The starting design is a 117-residue nanobody against NADH dehydrogenase [ubiquinone] 1 alpha subcomplex assembly factor 3 from Rhodospirillales. All structures and binding outcomes here are computed, not measured.

Target sequence: MSLDISPEIPVGRQIIQRYGECRFVISELLYKCPVVVFSNKTNIWDVTLLPNDESILGLIPIILDEGHVDLLLLGCGEVISPLTENIRSEFKKKNIIVENMDTGAACRTFNVLIAEDRRVAAALIPVN

Starting nanobody: QVQLQESGGGLVQAGGSLRLSCKASGIILNFPFMTWYRQAPGKERELVALIFKSGNKLTVDSVKGRFTISRDNVQNTVYLEMNNLKPEDTAVYYCNAFNAEANRFYWGQGTQVTVSS

Structure prediction before any mutation:
């Protein structure tokens, strides 16, 4: 079952409207794959549903290319998964705080922080 | 059932300090983040600071360097340390928690902070 989590968001911002059933609805567009959501656009994240450390570290150049991000929310599936200190350290070297959580929590946290004009991105693995 | 109770508000002179507390009952430690909001008379509620389960923190620019959010998992309490207070910080301060599993926000009753000139 998908969940409607749309708060009131300023015009021009990405809004994660629904998640579940292995998909997202983000600013009225349907995604059936992992994504990286920025304040102004959403990119496909070309990884499996169980990304390894290399796939997670691969987010660094993607985020740096977009710019204006100091917080990454990592929605890593139906339950929270540990994030190694090595991964956190590599992001910290680029001045990016990483918060890993389940995908639903990441979606909701992203919407809250976007509504508050925070410099946040969300990398999300779809869940059922 | 999760309940949040703020305390520590009061009247303080400009330049002064206060420490707000938010004591949580229930299973608050599994929430991905907790937040302090404030609402001044006639204004919308606004985010002040947020603390993740990891201990990482975000603070809005208007209070950066003056306010610090922290948490004590043993006491089940989230704090807002407010320094160098200004009259524009006058507001009711609310603690807020998000339970991802329940898809619910929980709000405290609020605590008044009044900063006099």
């Amino acid at each position: 079952m998908s969940l409607d989590i749309s708060p009131e968001i300023p015009v021009g911002r990405q809004i994660i409207q629904r998640y579940g059933e292995c998909r997202f609805v983000i600013s009225e567009l349907l995604y059936k794959c992992p994504v990286v959501v920025f304040s102004n656009k959403t990119n496909i994240w070309d990884v499996t549903l169980l990304p390894n450390d290399e796939s997670i570290l691969g987010l660094i150049p993607i985020i740096l290319d977009e710019g204006h991000v100091d917080l990454l929310l990592l929605g890593c599936g139906e339950v929270i998964s540990p994030l190694t200190e090595n991964i956190r350290s590599e992001f910290k070297k680029k001045n990016i705080i990483v918060e890993n959580m389940d995908t639903g929590a990441a979606c909701r946290t992203f919407n809250v922080l976007i509504a508050e004009d925070r410099r946040v991105a969300a990398a999300l693995i779809p869940v059922n | 059932q999760v309940q949040l109770q703020e305390s520590g508000g009061g009247l303080v002179q400009a330049g002064g300090s206060l420490r707000l507390s938010c004591k949580a009952s229930g299973i608050i430690l599994n929430f991905p983040f907790m937040t302090w909001y404030r609402q001044a008379p006639g204004k919308e509620r606004e985010l002040v600071a947020l603390i993740f389960k990891s201990g990482n923190k975000l603070t809005v620019d208007s209070v950066k360097g003056r306010f610090t959010i922290s948490r004590d998992n043993v006491q089940n309490t989230v704090y807002l340390e407010m320094n160098n207070l200004k009259p524009e910080d006058t507001a009711v301060y609310y603690c807020n928690a998000f339970n991802a599993e329940a898809n619910r926000f929980y709000w405290g009753q609020g605590t008044q902070v009044t900063v006099s000139s």

Residues are numbered sequentially along each chain, not by an antibody scheme, and belong to the binder unless marked as the target's. In CDR2, F52 rests against target L71, L73 and E99, while S54 and N56 hydrogen-bond to that glutamate and N56 also touches target I97. A helical stretch of the target holds the other contacts: F33 of CDR1 meets target T109, framework L47 meets target E116, and in CDR3, A100 meets target A105, F98 and N103 meet target R108, and F105 meets target V112.

Trial 1 combines F52->Y, at the contact with target L71, L73 and E99, and F105->G, which removes the ring lying on target V112. On this prediction, the pair would make binding much weaker. No reliable placement of the nanobody emerges, so the added hydroxyl, the missing ring or both could be responsible.

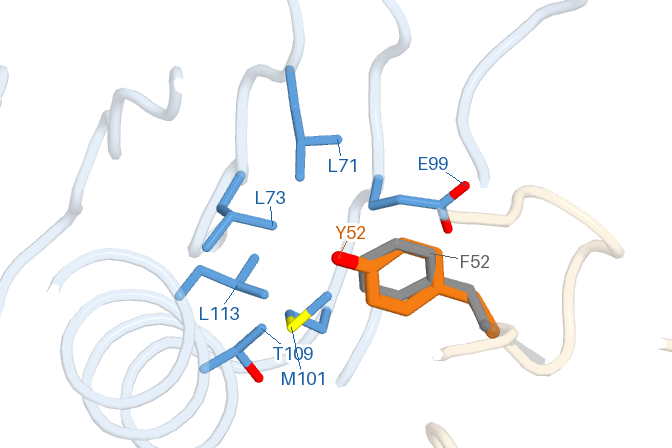
F52->Y, overlaid on the earlier pose near target L71, L73 and E99, with the old side chain gray, the new one orange and target residues blue. Here and below, any dashes link polar atoms that lie close in one sampled model; the discussion ignores those that don't recur across predictions.

Trial 2 returns to the starting design and makes F105->Q alone, again at the contact with target V112. The variant shows better predicted binding and becomes the best design so far. The glutamine only grazes that valine, while L58 in CDR2 gains contact with target L71. A polar side chain may suit this position better than a large ring, or may let the nanobody settle differently.

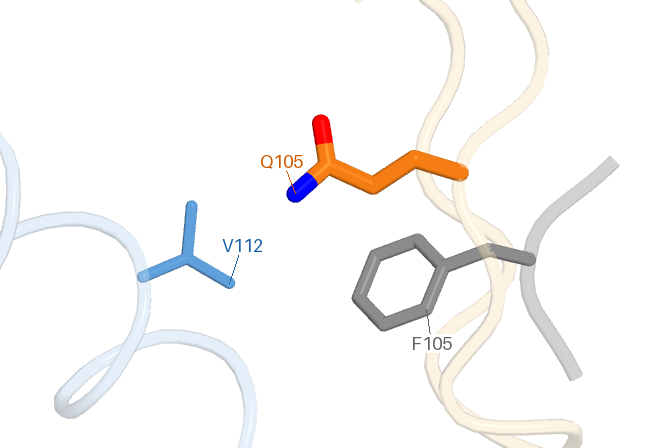
F105->Q beside target V112.

Trial 3 makes F33->L, where the ring now lies on target T109 and V112, and K57->T, where the CDR2 lysine brushes target I97. Predicted binding goes up sharply, and both replacements are carried forward. L33 and L50 now contact target L113, framework R45 forms a salt bridge with target E116, and N56 hydrogen-bonds to the backbone of target V98. L47 leaves target E116, and N56 stops packing against target I97 and E99. The smaller leucine may allow a better seating on the helix, though its effect cannot be separated from that of T57.

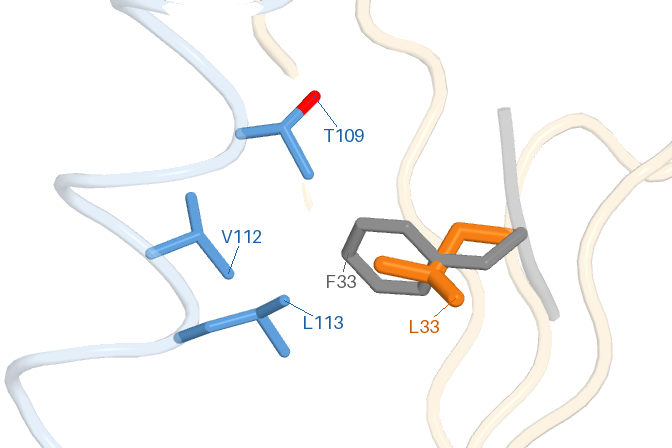
F33->L among target T109, V112 and L113.

Trial 4 makes F52->N, putting a small amide in place of the ring against target L71, L73 and E99. The replacement greatly reduces predicted affinity for the target. The modelled complex is too uncertain to show new contacts, but asparagine probably cannot cover the two leucines as a broad, nonpolar ring does.

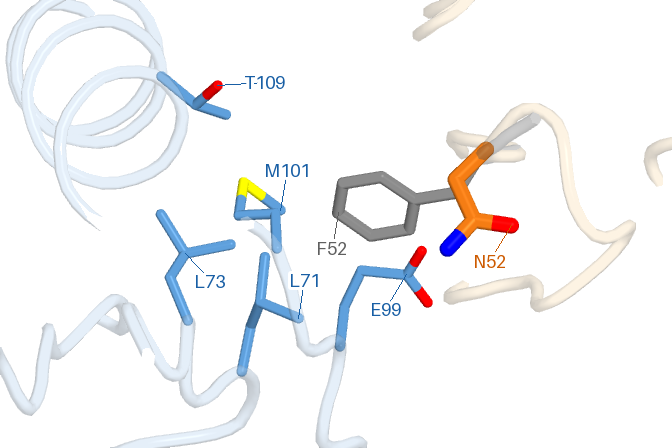
F52->N, overlaid on the earlier pose near target L71, L73 and E99.

Trial 5 pairs L33->F, reversing the change beside target L113, with L58->W, where the leucine touches target D70, L71 and I97. Following these replacements, the target is expected to be bound far worse than by the best design so far. F33 contacts target T109 and L113. W58 hydrogen-bonds to target D70 and reaches target D117 but leaves target L71. The bond from N56 to target V98 disappears, as does the packing Q105 has by now acquired against target V112. Two larger rings may push the interface out of register, despite the contacts they add.

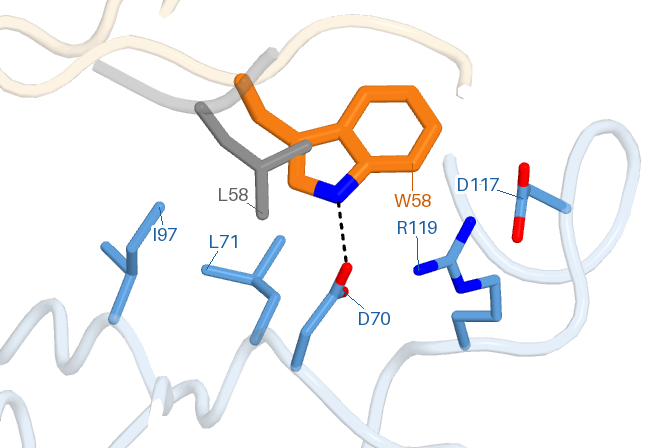
L58->W near target D70, L71, I97 and D117.

Trial 6 makes F98->Y, adding a hydroxyl to the CDR3 ring that lies across target R108, T109 and V112. With this change, computed binding is greatly reduced. Tyrosine keeps the same neighbours, although Q105 loses its packing against target V112. The contacts do not explain so large a drop; one possibility is the cost of partly burying a hydroxyl without a partner.

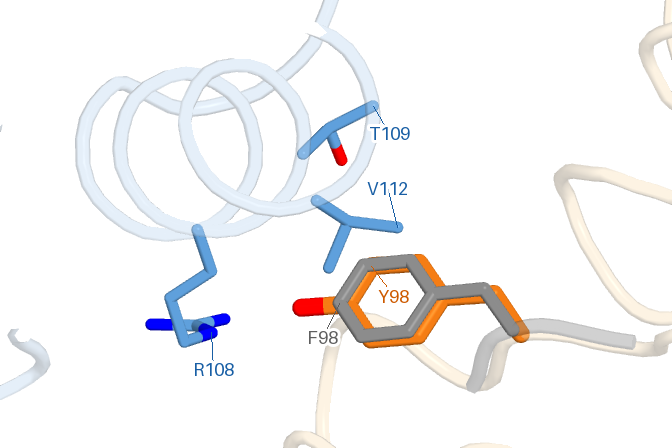
F98->Y against target R108, T109 and V112.

Trial 7 shortens two side chains: T57->S, in light contact with target I97, and N103->G, which rests against target R108. On this prediction, the pair would make binding weaker. S57 still brushes the isoleucine, but G103 scarcely reaches the arginine. Packing against target I97 passes from L58 to N56, and D61 gains a salt bridge with target R119. Lost contact or a looser CDR3 could outweigh that gain, though neither replacement is tested alone.

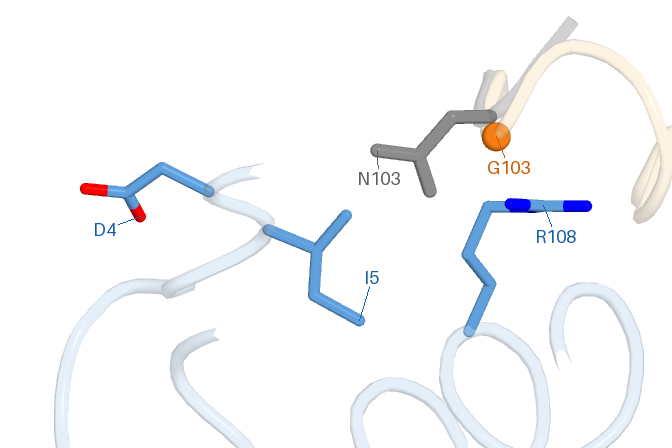
N103->G near target D4, I5 and R108.

Trial 8 makes N56->R, where the amide hydrogen-bonds to target V98 and E99, and L58->K, where the leucine touches target D70, L71 and I97. The variant shows much poorer predicted binding, with no dependable bound arrangement. Positive charges look complementary to the nearby acids, but these long side chains may sacrifice short hydrogen bonds and nonpolar fit.

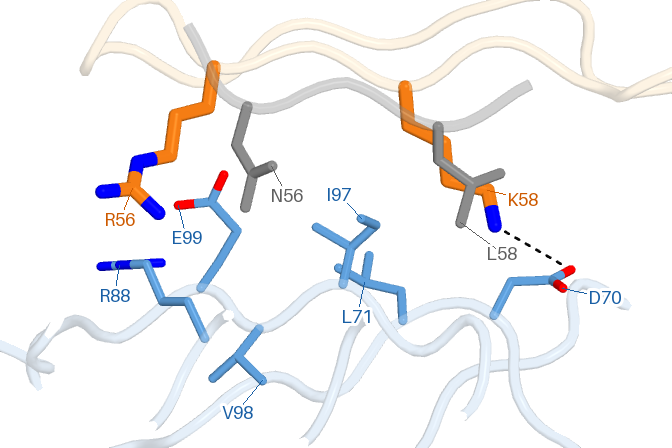
N56->R and L58->K near target D70, L71, V98 and E99.

Trial 9 combines F52->H, facing target L71, L73 and E99, with N103->R, facing target R108. Predicted binding goes down steeply, and the nanobody's position is unresolved. Histidine is more polar than phenylalanine, and the new arginine could repel the target's, so either may contribute.

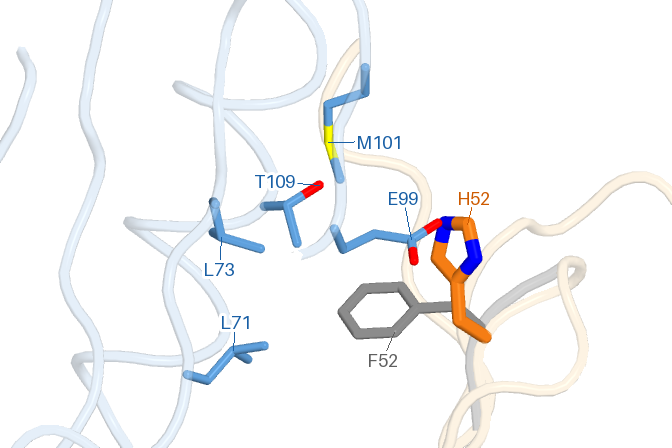
F52->H, overlaid on the earlier pose near target L71, L73 and E99.

Trial 10 makes P32->I and M34->V in CDR1, where neither old residue has a consistent target contact. The pair enhances predicted affinity and joins the best design so far. I32 now lies against target M101, V34 makes no steady contact, and L50 eases away from target L113. The new hydrophobic contact is a plausible cause, but removing proline or changing residue 34 could also reshape the loop.

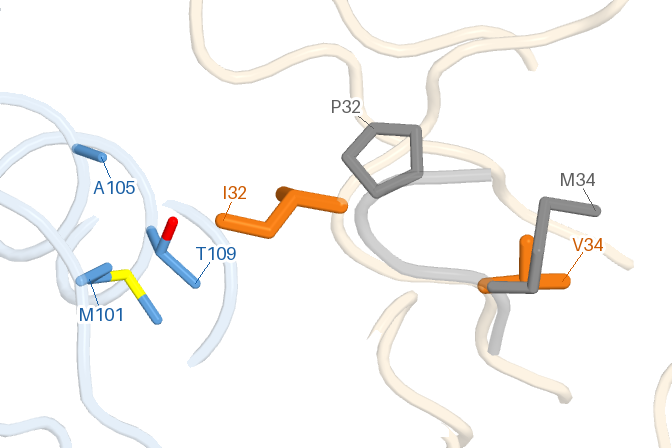
P32->I and M34->V with target M101, A105 and T109.

Trial 11 pairs F52->D, at target L71, L73 and E99, with L58->I, at target D70 and L71. After these replacements, the target is expected to be bound far worse than by the best design so far. There is no trustworthy pose to inspect. Aspartate would put negative charge beside a glutamate and two leucines, a likely penalty whatever the isoleucine does.

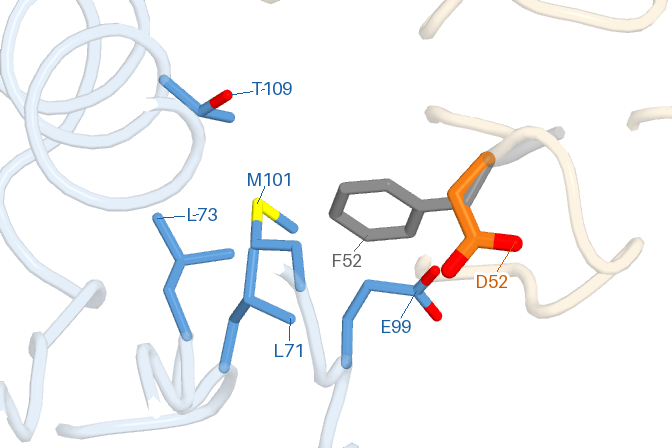
F52->D, overlaid on the earlier pose near target L71, L73 and E99.

Trial 12 revisits F52->Y at the same patch, now with E101->S, which removes a CDR3 negative charge close to target D102. With this pair, computed binding is greatly reduced, and no clear docking emerges. Any relief of charge repulsion appears insufficient. Both variants containing Y52 fare badly, which suggests, without isolating it, that the hydroxyl is poorly tolerated.

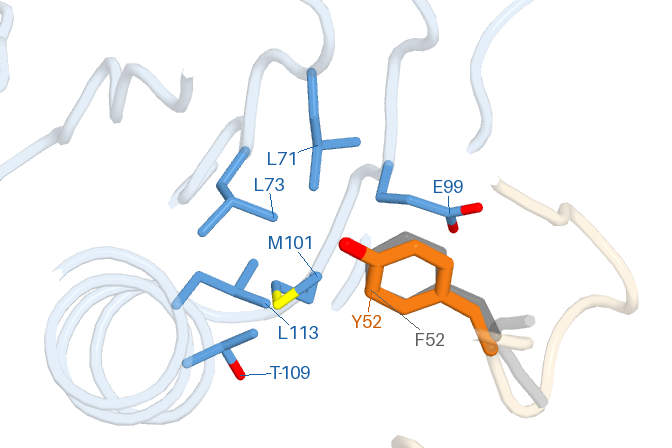
F52->Y near target L71, L73, E99 and M101.

Trial 13 makes N56->D, at the hydrogen bonds to target V98 and E99, and L58->Y, at the contact with target D70 and L71. On this prediction, the pair would make binding much weaker. D56 forms a salt bridge with target R88 but loses the amide's bonds and sits near the like charge of target E99. Y58 hydrogen-bonds to target D70 and leaves target L71. Aspartate's side chain cannot donate hydrogen bonds as asparagine's does, which may account for part of the loss.

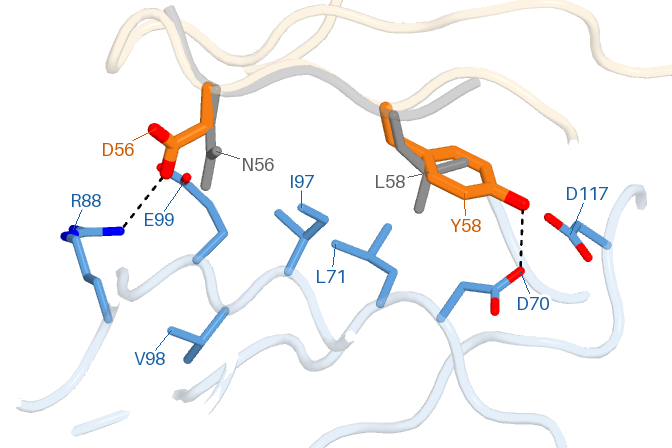
N56->D and L58->Y near target D70, L71, R88 and E99.

Trial 14 combines L50->V, where the CDR2 leucine skims target L71 and L113, with F98->I, where the ring covers target R108, T109 and V112. The variant shows much poorer predicted binding and cannot be placed with confidence. Both new side chains are smaller and branch near the backbone, so they may leave the interface underfilled.

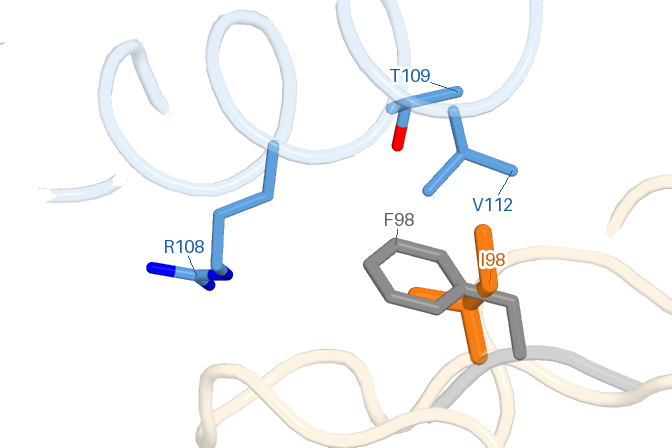
F98->I with target R108, T109 and V112.

Trial 15 makes T57->Y, at the glancing contact with target I97, and Q105->M, against target V112. Predicted binding goes down. Each new residue keeps much the same contact as the old one, while L58 loses target L71. The tyrosine may disturb its neighbour, or position 105 may prefer a polar group; the contacts do not settle which.

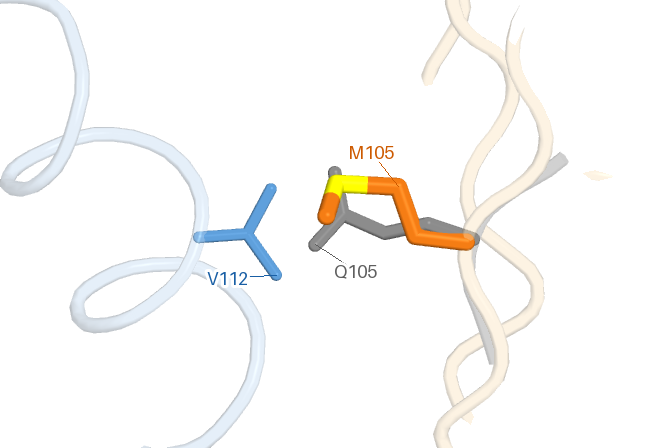
Q105->M beside target V112.

Trial 16 makes S54->R and N56->R, where both old residues hydrogen-bond to target E99 and N56 also bonds to the backbone of target V98. The pair greatly reduces predicted affinity. R54 hydrogen-bonds to target N100 and R56 forms salt bridges with target E85 and E99, but both lie near the positive target R88, and L47 loses contact with target D117. Repulsion and the loss of the original hydrogen bonds probably cost more than the salt bridges return.

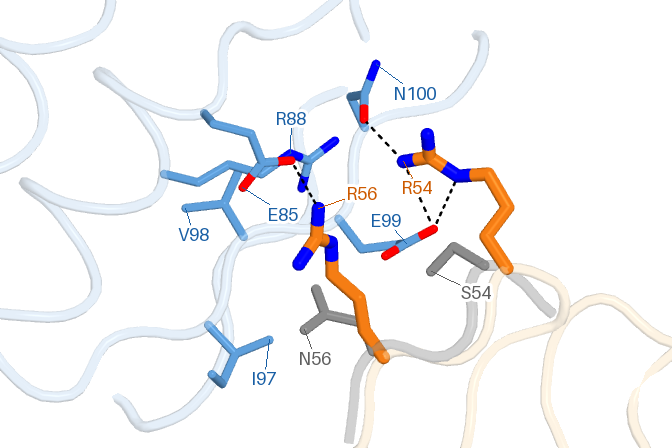
S54->R and N56->R near target E85, R88, E99 and N100.

The best design overall comes from trial 10. It carries P32->I, F33->L, M34->V, K57->T and F105->Q, has a confidently modelled interface, and is predicted to bind far better than the starting nanobody.

Final nanobody: QVQLQESGGGLVQAGGSLRLSCKASGIILNFILVTWYRQAPGKERELVALIFKSGNTLTVDSVKGRFTISRDNVQNTVYLEMNNLKPEDTAVYYCNAFNAEANRQYWGQGTQVTVSS

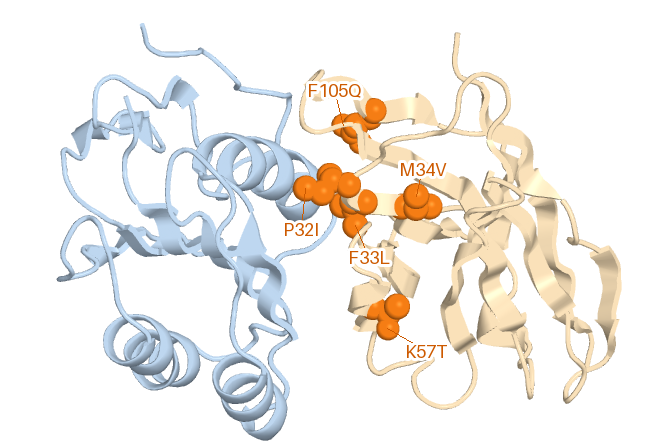
The whole final complex, with the target pale blue, the binder pale orange and side chains that differ from the start as orange spheres.

For this target, the predictions favor two phenylalanines: F52 over target L71, L73 and E99, and F98 across target R108, T109 and V112. They also favor short, neutral hydrogen-bond donors at target E99, supplied by S54 and N56, with N56 reaching the backbone of target V98 as well. Around these belong aliphatic side chains, with I32 on target M101, L33 on target L113 and L58 on target D70 and L71. The evidence for the donors and aliphatic residues comes only from paired replacements. Glutamine is preferred to phenylalanine at 105, and the favored design keeps N103 against target R108 and the salt bridge from R45 to target E116.

The predictions argue against polar or charged replacements at 52, a hydroxyl at 98, charges at 54 and 56, and large rings at 33 and 58. They also caution against judging a replacement by a new salt bridge or hydrogen bond alone, since several variants gain one while losing existing contacts and are expected to bind worse.